Student: The target is a PqqA binding protein from Gammaproteobacteria. Its site is formed mostly by helices and loops, and the binder is a nanobody.

Target sequence: MNTESIPALSPLFRFQWEEAQQCHVVLYPEGMVKLSPSAGEIMKQVNGEANVATIIQTLSELFDGADVGDDVMAFIKEAEGNGWIQLK

Starting binder: EVQLVESGGGLVQAGGSLRLSCAASGFTVSKSLVGWYRQAPGKQRVVVASIDHGGSTDYSNSVKGRFTISRDNAKNTVYLQMNSLKPEDTAVYYCAKINIFAEGYDESAVLYWGQGTQVTVSS

Folding the sequences together gives this model.
Amino acid sequence: MNTESIPALSPLFRFQWEEAQQCHVVLYPEGMVKLSPSAGEIMKQVNGEANVATIIQTLSELFDGADVGDDVMAFIKEAEGNGWIQLK
Amino acid sequence: EVQLVESGGGLVQAGGSLRLSCAASGFTVSKSLVGWYRQAPGKQRVVVASIDHGGSTDYSNSVKGRFTISRDNAKNTVYLQMNSLKPEDTAVYYCAKINIFAEGYDESAVLYWGQGTQVTVSS
């Protein structure tokens, strides 16, 4: 994957805030994955419109200038491998 | 190219102290989540301490009160001060850049590993 790829949630998967768990979750037909606060912040940026480069810039700004490029790339690769997201 | 180079390991008597250093290049320590892991013979690498971009630290229960992680941003270097060492602290110690978005601190959370430095605590 390159930084021009555009991640989007896979079909039948949902990303939402779960009030009972007080965290973001990824829901799919067979279950639920609870996300850390940081993972939730990345998934908020996954909207089928922003490319990875834009997501990295946005998250660096949100995390007080933290160097998050490799972190975001690794998360997106894992999320794609788990089937949560697809890249275009 | 990201590199992490550990130094400061060696042989020490139980109750003694060592200070490990991790010189980093290819990324900025003060903007990253960096930690120390250790691997005892026959075991997985497990986290012992971490420091995040805001300077917040975390420790495993087995080292709390004895080990201190710190950094020198001007030198781009992370340290582990190890006091009151016990034979069970004997391990190869690794410096690691940890993915701040990963769940937990297991080995899969690590983006880059150093080569490791041996610490041996004799009784």

Tutor: All structures and outcomes here are computed predictions, untested by experiment. Numbering is sequential along each chain, with no antibody scheme. Edits are always to the binder, and each variant builds on the running best, initially the starting design.

Student: Take I98A with I100H, in CDR3. I98 grazes target D71, while I100 rests against it and makes a backbone hydrogen bond to it. Should this variant bind worse than the running best?

Tutor: Yes, it is predicted to bind worse, so the starting design stays. No reliable bound arrangement emerges. Histidine may be too polar for position 100, but either edit could be responsible.

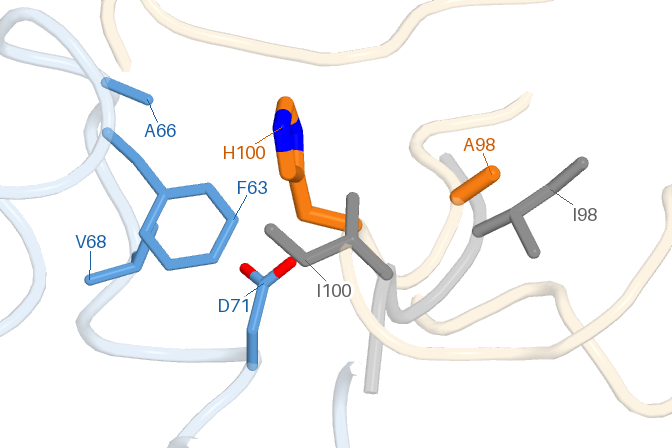
I100H and I98A near target F63, A66, V68 and D71, with old side chains gray, new ones orange and target residues blue. Each close-up shows one of several predicted models, with close polar atoms joined by dashes; only those that persist from model to model count as bonds in the text.

Student: Next, I100L replaces that same isoleucine at target D71, and A109S changes a CDR3 residue with no stable contact. Is this variant worse?

Tutor: No, it's predicted to be better, and becomes the running best. L100 keeps the backbone bond and now leans on target F63, while binder K97 moves its salt bridge from target D70 to D71. S109 makes no lasting contact. Leucine branches farther from the backbone and may reach F63 more easily, though the edits' effects aren't separated.

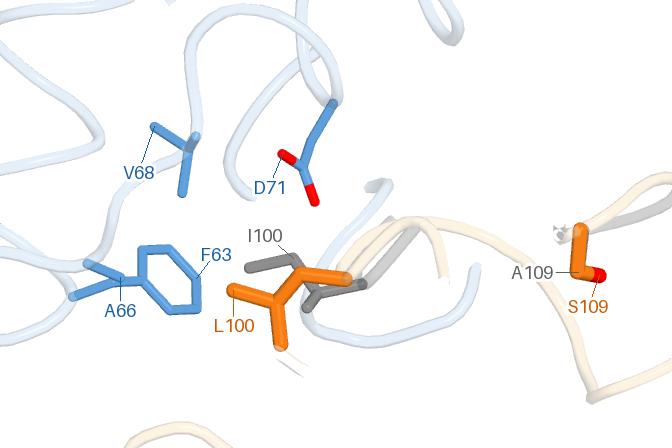
I100L and A109S, with target F63, A66, V68 and D71.

Student: Binder A102, in CDR3, has no steady partner. Rank A102R against the running best: which binds more strongly?

Tutor: Neither; the predictions look equivalent, and the edit is left behind. R102 forms a salt bridge with target E78, but the cost of shedding water and restraining a flexible side chain may cancel the attraction.

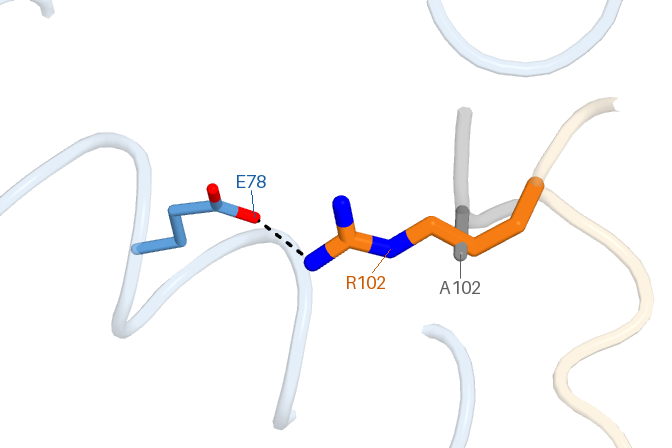
A102R, with target E78.

Student: Binder L100 touches target F63 and has the backbone bond to D71. Does L100P bind more tightly or more loosely?

Tutor: Far more loosely, by prediction, with no trustworthy placement, so leucine stays. Proline lacks an amide hydrogen and restricts the backbone, which probably disrupts the bond or the loop's shape.

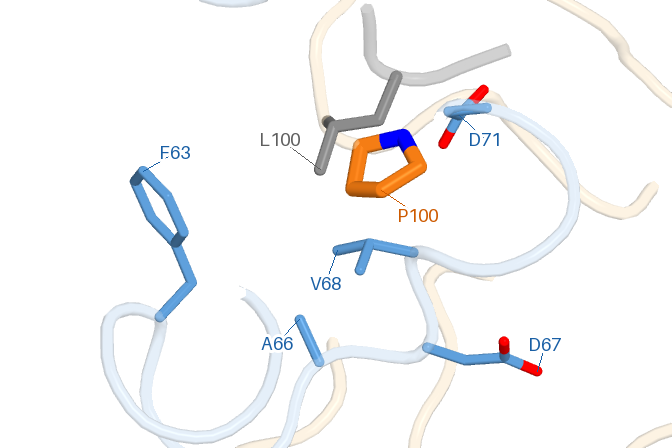
L100P, with target F63, A66, D67, V68 and D71.

Student: Evaluate L100S with Y112V. L100 meets target F63 and D71; Y112, at the end of CDR3, lies against target D70 and hydrogen-bonds to it.

Tutor: Predicted affinity drops sharply, and neither edit is kept. The complex is too uncertain to read. Serine offers little hydrophobic surface and valine has no hydroxyl, so either loss might matter.

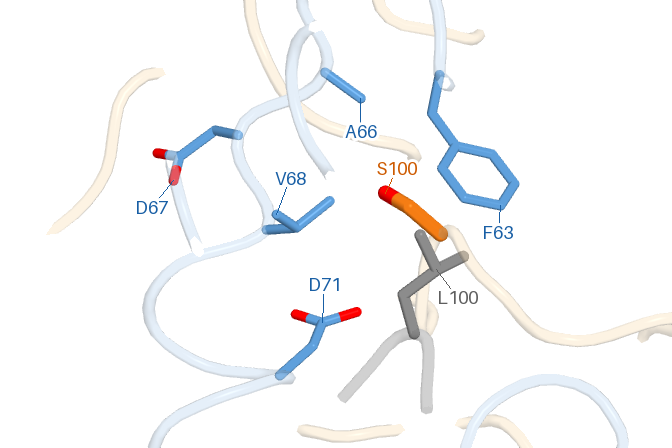
L100S, with target F63, A66, D67, V68 and D71.

Student: Binder N99, in CDR3, touches target D71 and hydrogen-bonds to its backbone, while Y112 bonds to target D70. Should N99Q with Y112F bind worse?

Tutor: Yes, much worse in the prediction, without a settled pose, so both are dropped. These conservative edits could each cost a hydrogen bond: glutamine holds its amide farther out, and phenylalanine lacks the hydroxyl.

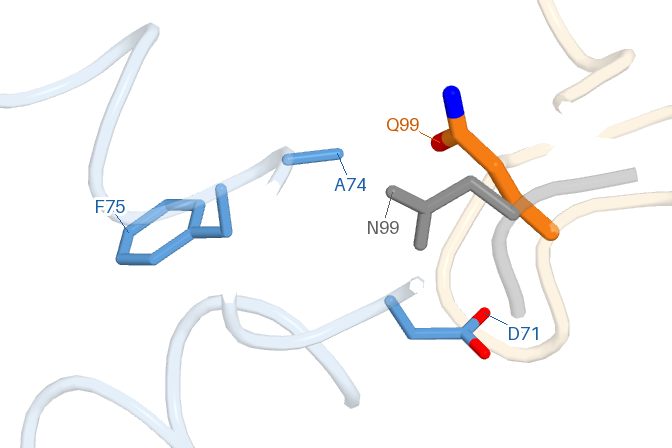
N99Q, with target D71, A74 and F75.

Student: Now T28L with F101E. T28, in CDR1, only brushes target D67; F101, in CDR3, nestles among target S38, I42, F63, V68, D71 and V72. Is the variant worse?

Tutor: Yes, modelled binding is far worse, with no dependable placement, and the running best stands. Burying a negative charge in a largely hydrophobic pocket beside an aspartate is the likelier problem, although T28L may contribute.

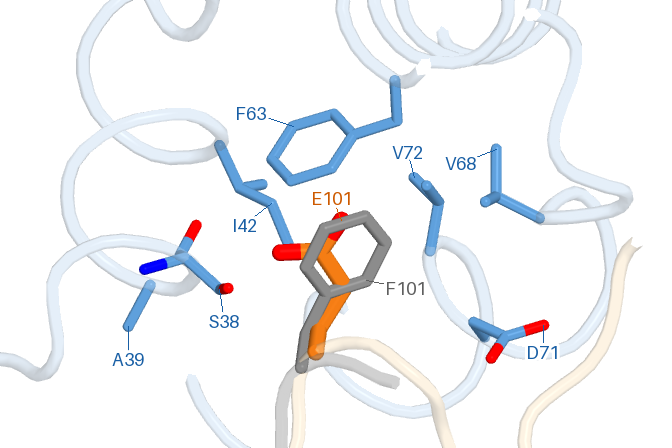
F101E laid onto the earlier design's pose, with target S38, I42, F63, V68, D71 and V72.

Student: Rank I98L with A102F against the running best. I98 skims target D71, and A102 has no regular contact.

Tutor: They look equivalent in predicted strength, so neither edit carries forward. L98 still only skims D71, while F102 settles against target F75. That aromatic contact may be too peripheral to add much.

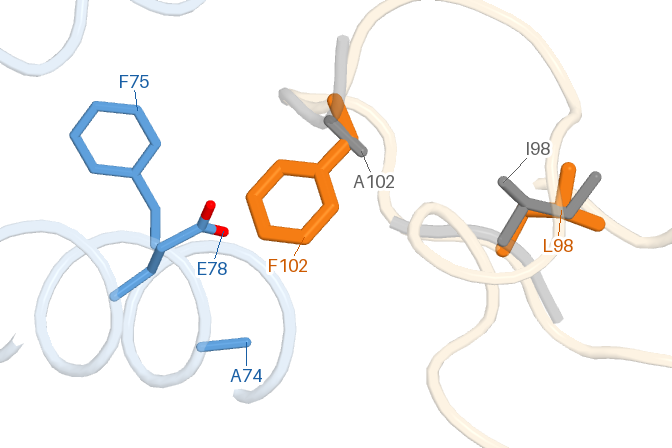
A102F and I98L, with target A74, F75 and E78.

Student: F101Y adds a hydroxyl to the ring sitting among target I42, F63, V68 and their neighbours. Tighter or looser?

Tutor: Much looser, the prediction says, and no convincing complex forms. F101 stays. The pocket probably lacks either room for the hydroxyl or a suitably placed hydrogen-bond partner.

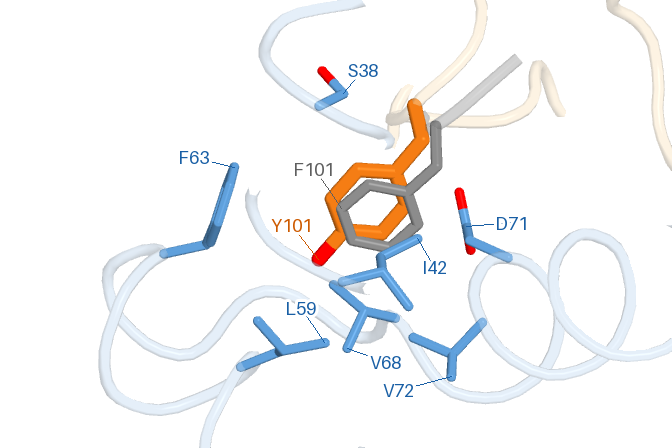
F101Y, with target I42, L59, F63, V68 and V72.

Student: Evaluate I98F with Y112S. I98 hardly reaches target D71, whereas Y112 both touches and hydrogen-bonds to target D70.

Tutor: Computed affinity falls steeply, the pose is unresolved, and both edits are discarded. Serine may be too short to replace tyrosine, or the bulkier F98 may distort the loop.

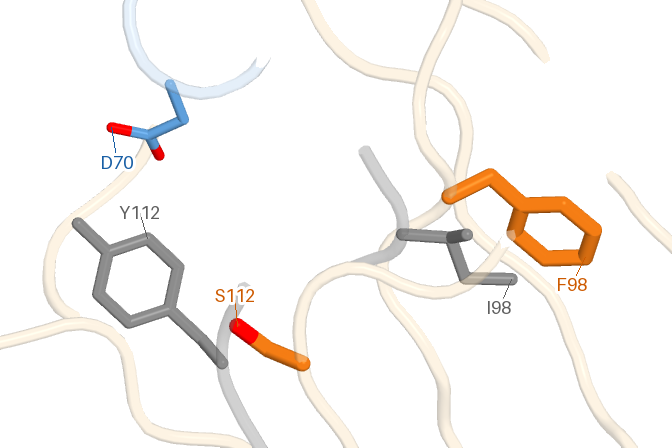
Y112S and I98F, with target D70.

Student: Consider K31H, A102R and E103V. K31, in CDR1, touches target A66 and D67, bonding backbone to backbone with D67. In CDR3, A102 has no steady partner and E103 grazes target L35 and S36. Should this bind worse?

Tutor: No, it is expected to bind far better, and becomes the running best. H31 retains only target A66, R102 makes a backbone hydrogen bond to target S36, and V103 rests on target W84. Binder H53 trades its packing against target A66 for F63, L100 gains a backbone bond to target S38, and F101 reaches target L59.

Replacing a charged glutamate with valine near tryptophan may help the loop seat more closely. A102R alone makes no clear difference, but that doesn't identify which edit or combination helps here.

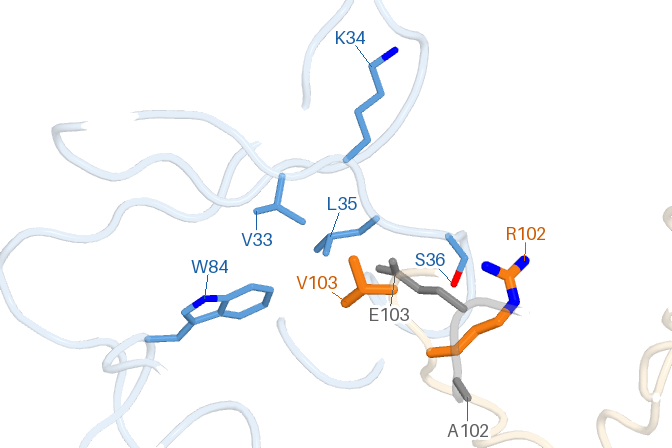
E103V and A102R, with target V33, K34, L35, S36 and W84.

Student: Is N99R with V103W and L111K worse? N99 bonds to the backbone of target D71, V103 touches target W84, and L111, also in CDR3, lies against target D70 and D71.

Tutor: Yes, far worse by prediction, with no credible bound position, so none is kept. Positive charges might seem suited to those aspartates, but arginine may lose asparagine's hydrogen-bond geometry, lysine may pack poorly, or tryptophan may crowd the site.

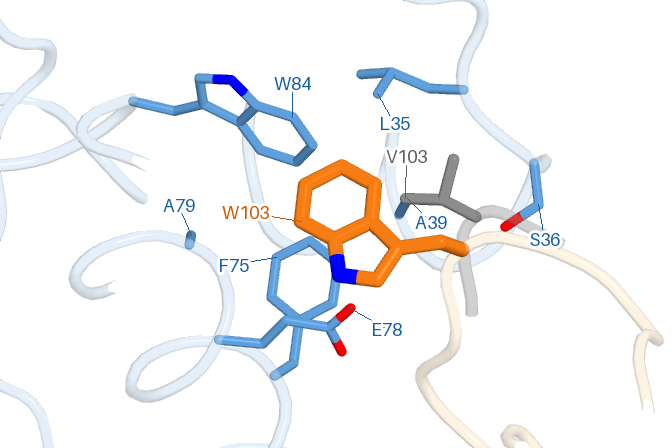
V103W, with target L35, S36, F75, E78 and W84.

Student: Rank I98T, L100E and L111E together against the running best. I98 brushes target D71; L100 touches target F63, with backbone bonds to S38 and D71; L111 covers target D70 and D71.

Tutor: The running best is predicted to bind much more strongly, and stays. The variant can't be placed with confidence. Its new glutamates plausibly repel the target's aspartates, though no edit's share is isolated.

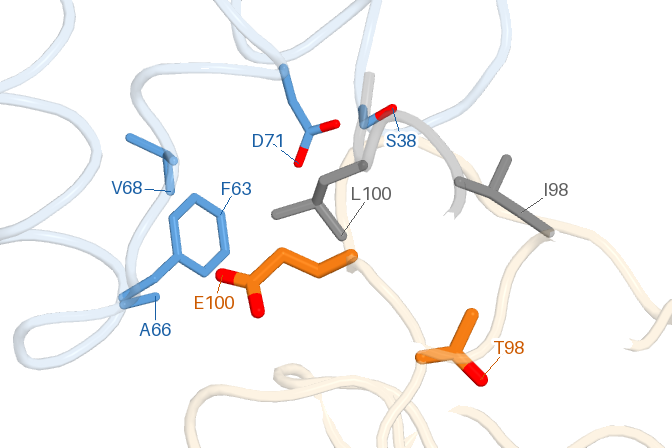
L100E and I98T, with target S38, F63, A66, V68 and D71.

Student: What about I98K, N99Y and L111K? I98 grazes target D71, N99 bonds to its backbone, and L111 rests on target D70 and D71. Tighter or looser?

Tutor: Far looser as modelled, so the running best is unchanged. K98 still grazes D71, Y99 lies against target A74 without the backbone bond, and K111 forms salt bridges with target D70 and D71. Binder H31, H53 and L100 gain packing against target D64, S38 and D71, respectively.

However, binder K97 loses its bridge to target D71, and binder R102 and Y112 lose their hydrogen bonds to target S36 and D70. The new charge pairs apparently can't compensate for the disturbed network.

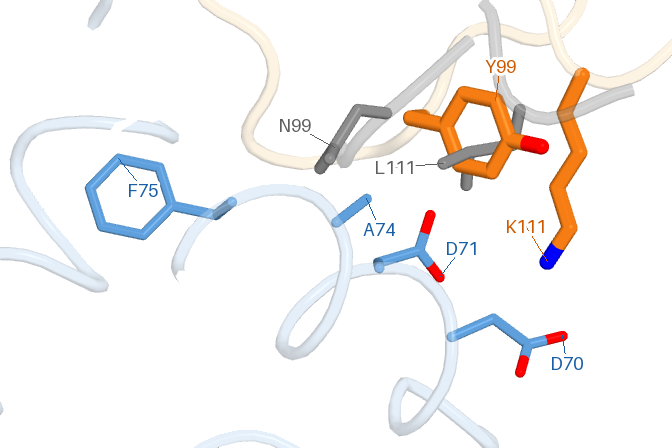
N99Y and L111K, with target D70, D71, A74 and F75.

Student: Evaluate L33V. This CDR1 leucine has no consistent contact with the target.

Tutor: Predicted affinity increases, making this the running best. V33 has no steady contact either, but binder L100 now also packs against target D71. The smaller side chain may let CDR3 settle differently; the contacts alone don't establish why it helps.

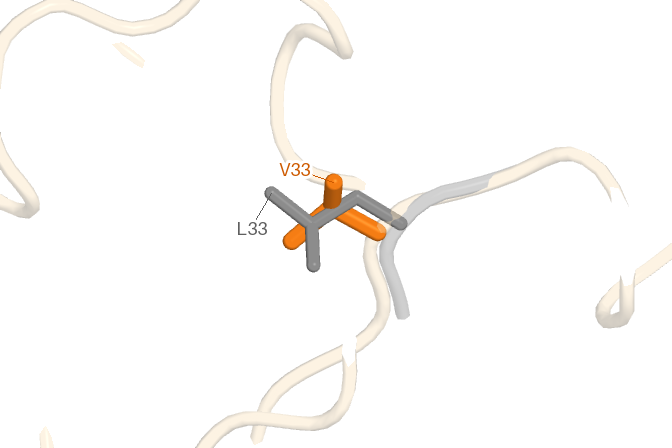
L33V, with no target residue close enough to be drawn.

Student: Should N99L with S108N bind worse? N99 hydrogen-bonds to the backbone of target D71, and S108, in CDR3, to target E78.

Tutor: Yes, it is expected to bind far worse, with no clear pose, and both edits are dropped. Leucine's side chain cannot hydrogen-bond, which fits a need for asparagine's particular geometry at 99, but S108N could also disturb its own bond.

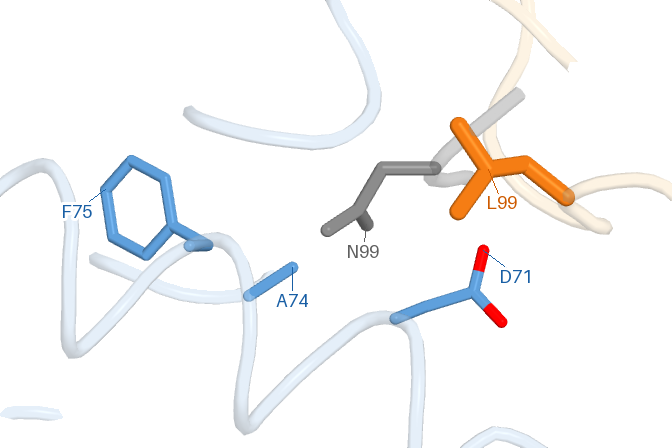
N99L, with target D71, A74 and F75.

Student: Binder F101 now sits among target S38, I42, L59, F63, V68, D71, V72 and F75. Is F101I worse?

Tutor: Yes, far worse in predicted binding, and its placement is uncertain, so phenylalanine stays. Hydrophobicity alone seems insufficient: the shorter, branched isoleucine probably can't fill the space that the flat ring occupies.

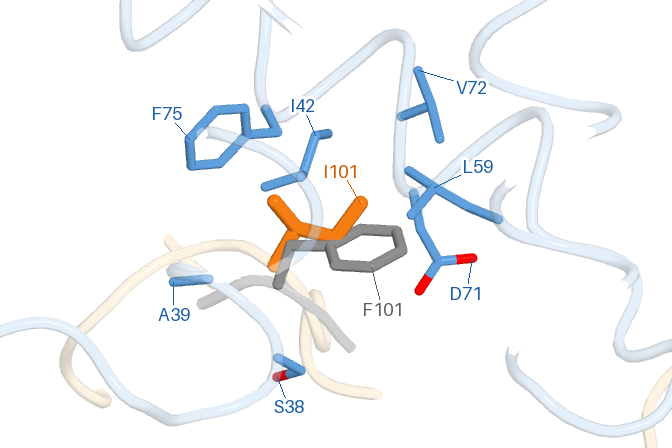
F101I laid onto the earlier design's pose, with target S38, I42, L59, V72 and F75.

Student: Which design is best overall?

Tutor: The one carrying K31H, L33V, I100L, A102R, E103V and A109S. It is predicted to bind far better than the start, with a confidently modelled interface.

Final binder: EVQLVESGGGLVQAGGSLRLSCAASGFTVSHSVVGWYRQAPGKQRVVVASIDHGGSTDYSNSVKGRFTISRDNAKNTVYLQMNSLKPEDTAVYYCAKINLFRVGYDESSVLYWGQGTQVTVSS

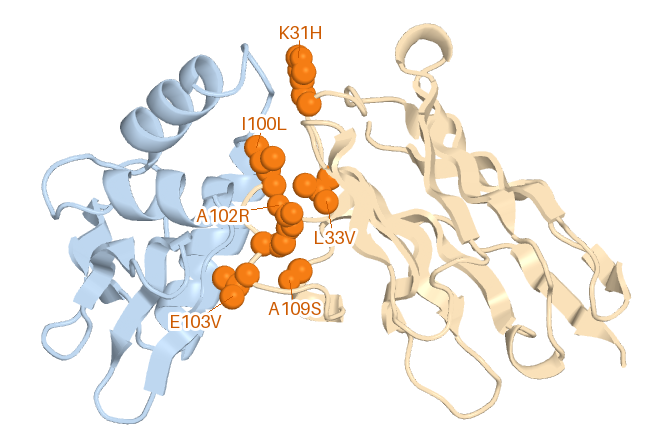
The final complex, with the target pale blue, the binder pale orange and side chains that differ from the start as orange spheres.

Student: So what does this target want from a binder?

Tutor: The predictions favor an interface carried by CDR3, with F101 filling the hydrophobic pocket around target I42, L59, F63, V68 and V72. Beside it, they favor leucine at 100, against target F63, with backbone bonds to target S38 and D71. The best design also places a small hydrophobic V103 on target W84, bonds R102 to target S36 and S38, and sets H31 against target A66, though those edits show their benefit only as a group. Valine at 33 appears to help indirectly.

Along the acidic edge, the favored arrangement has binder K97 forming a salt bridge with target D71, N99 bonding to that residue's backbone and L111 packing against it. Binder Y112 and S108 hydrogen-bond to target D70 and E78. Support here is less direct, since K97 is never edited and the others change only in combinations.

The predictions argue most clearly against tyrosine or isoleucine at 101 and proline at 100. They also suggest avoiding acidic side chains near the pocket or the target's aspartates, and trading established hydrogen bonds for new salt bridges.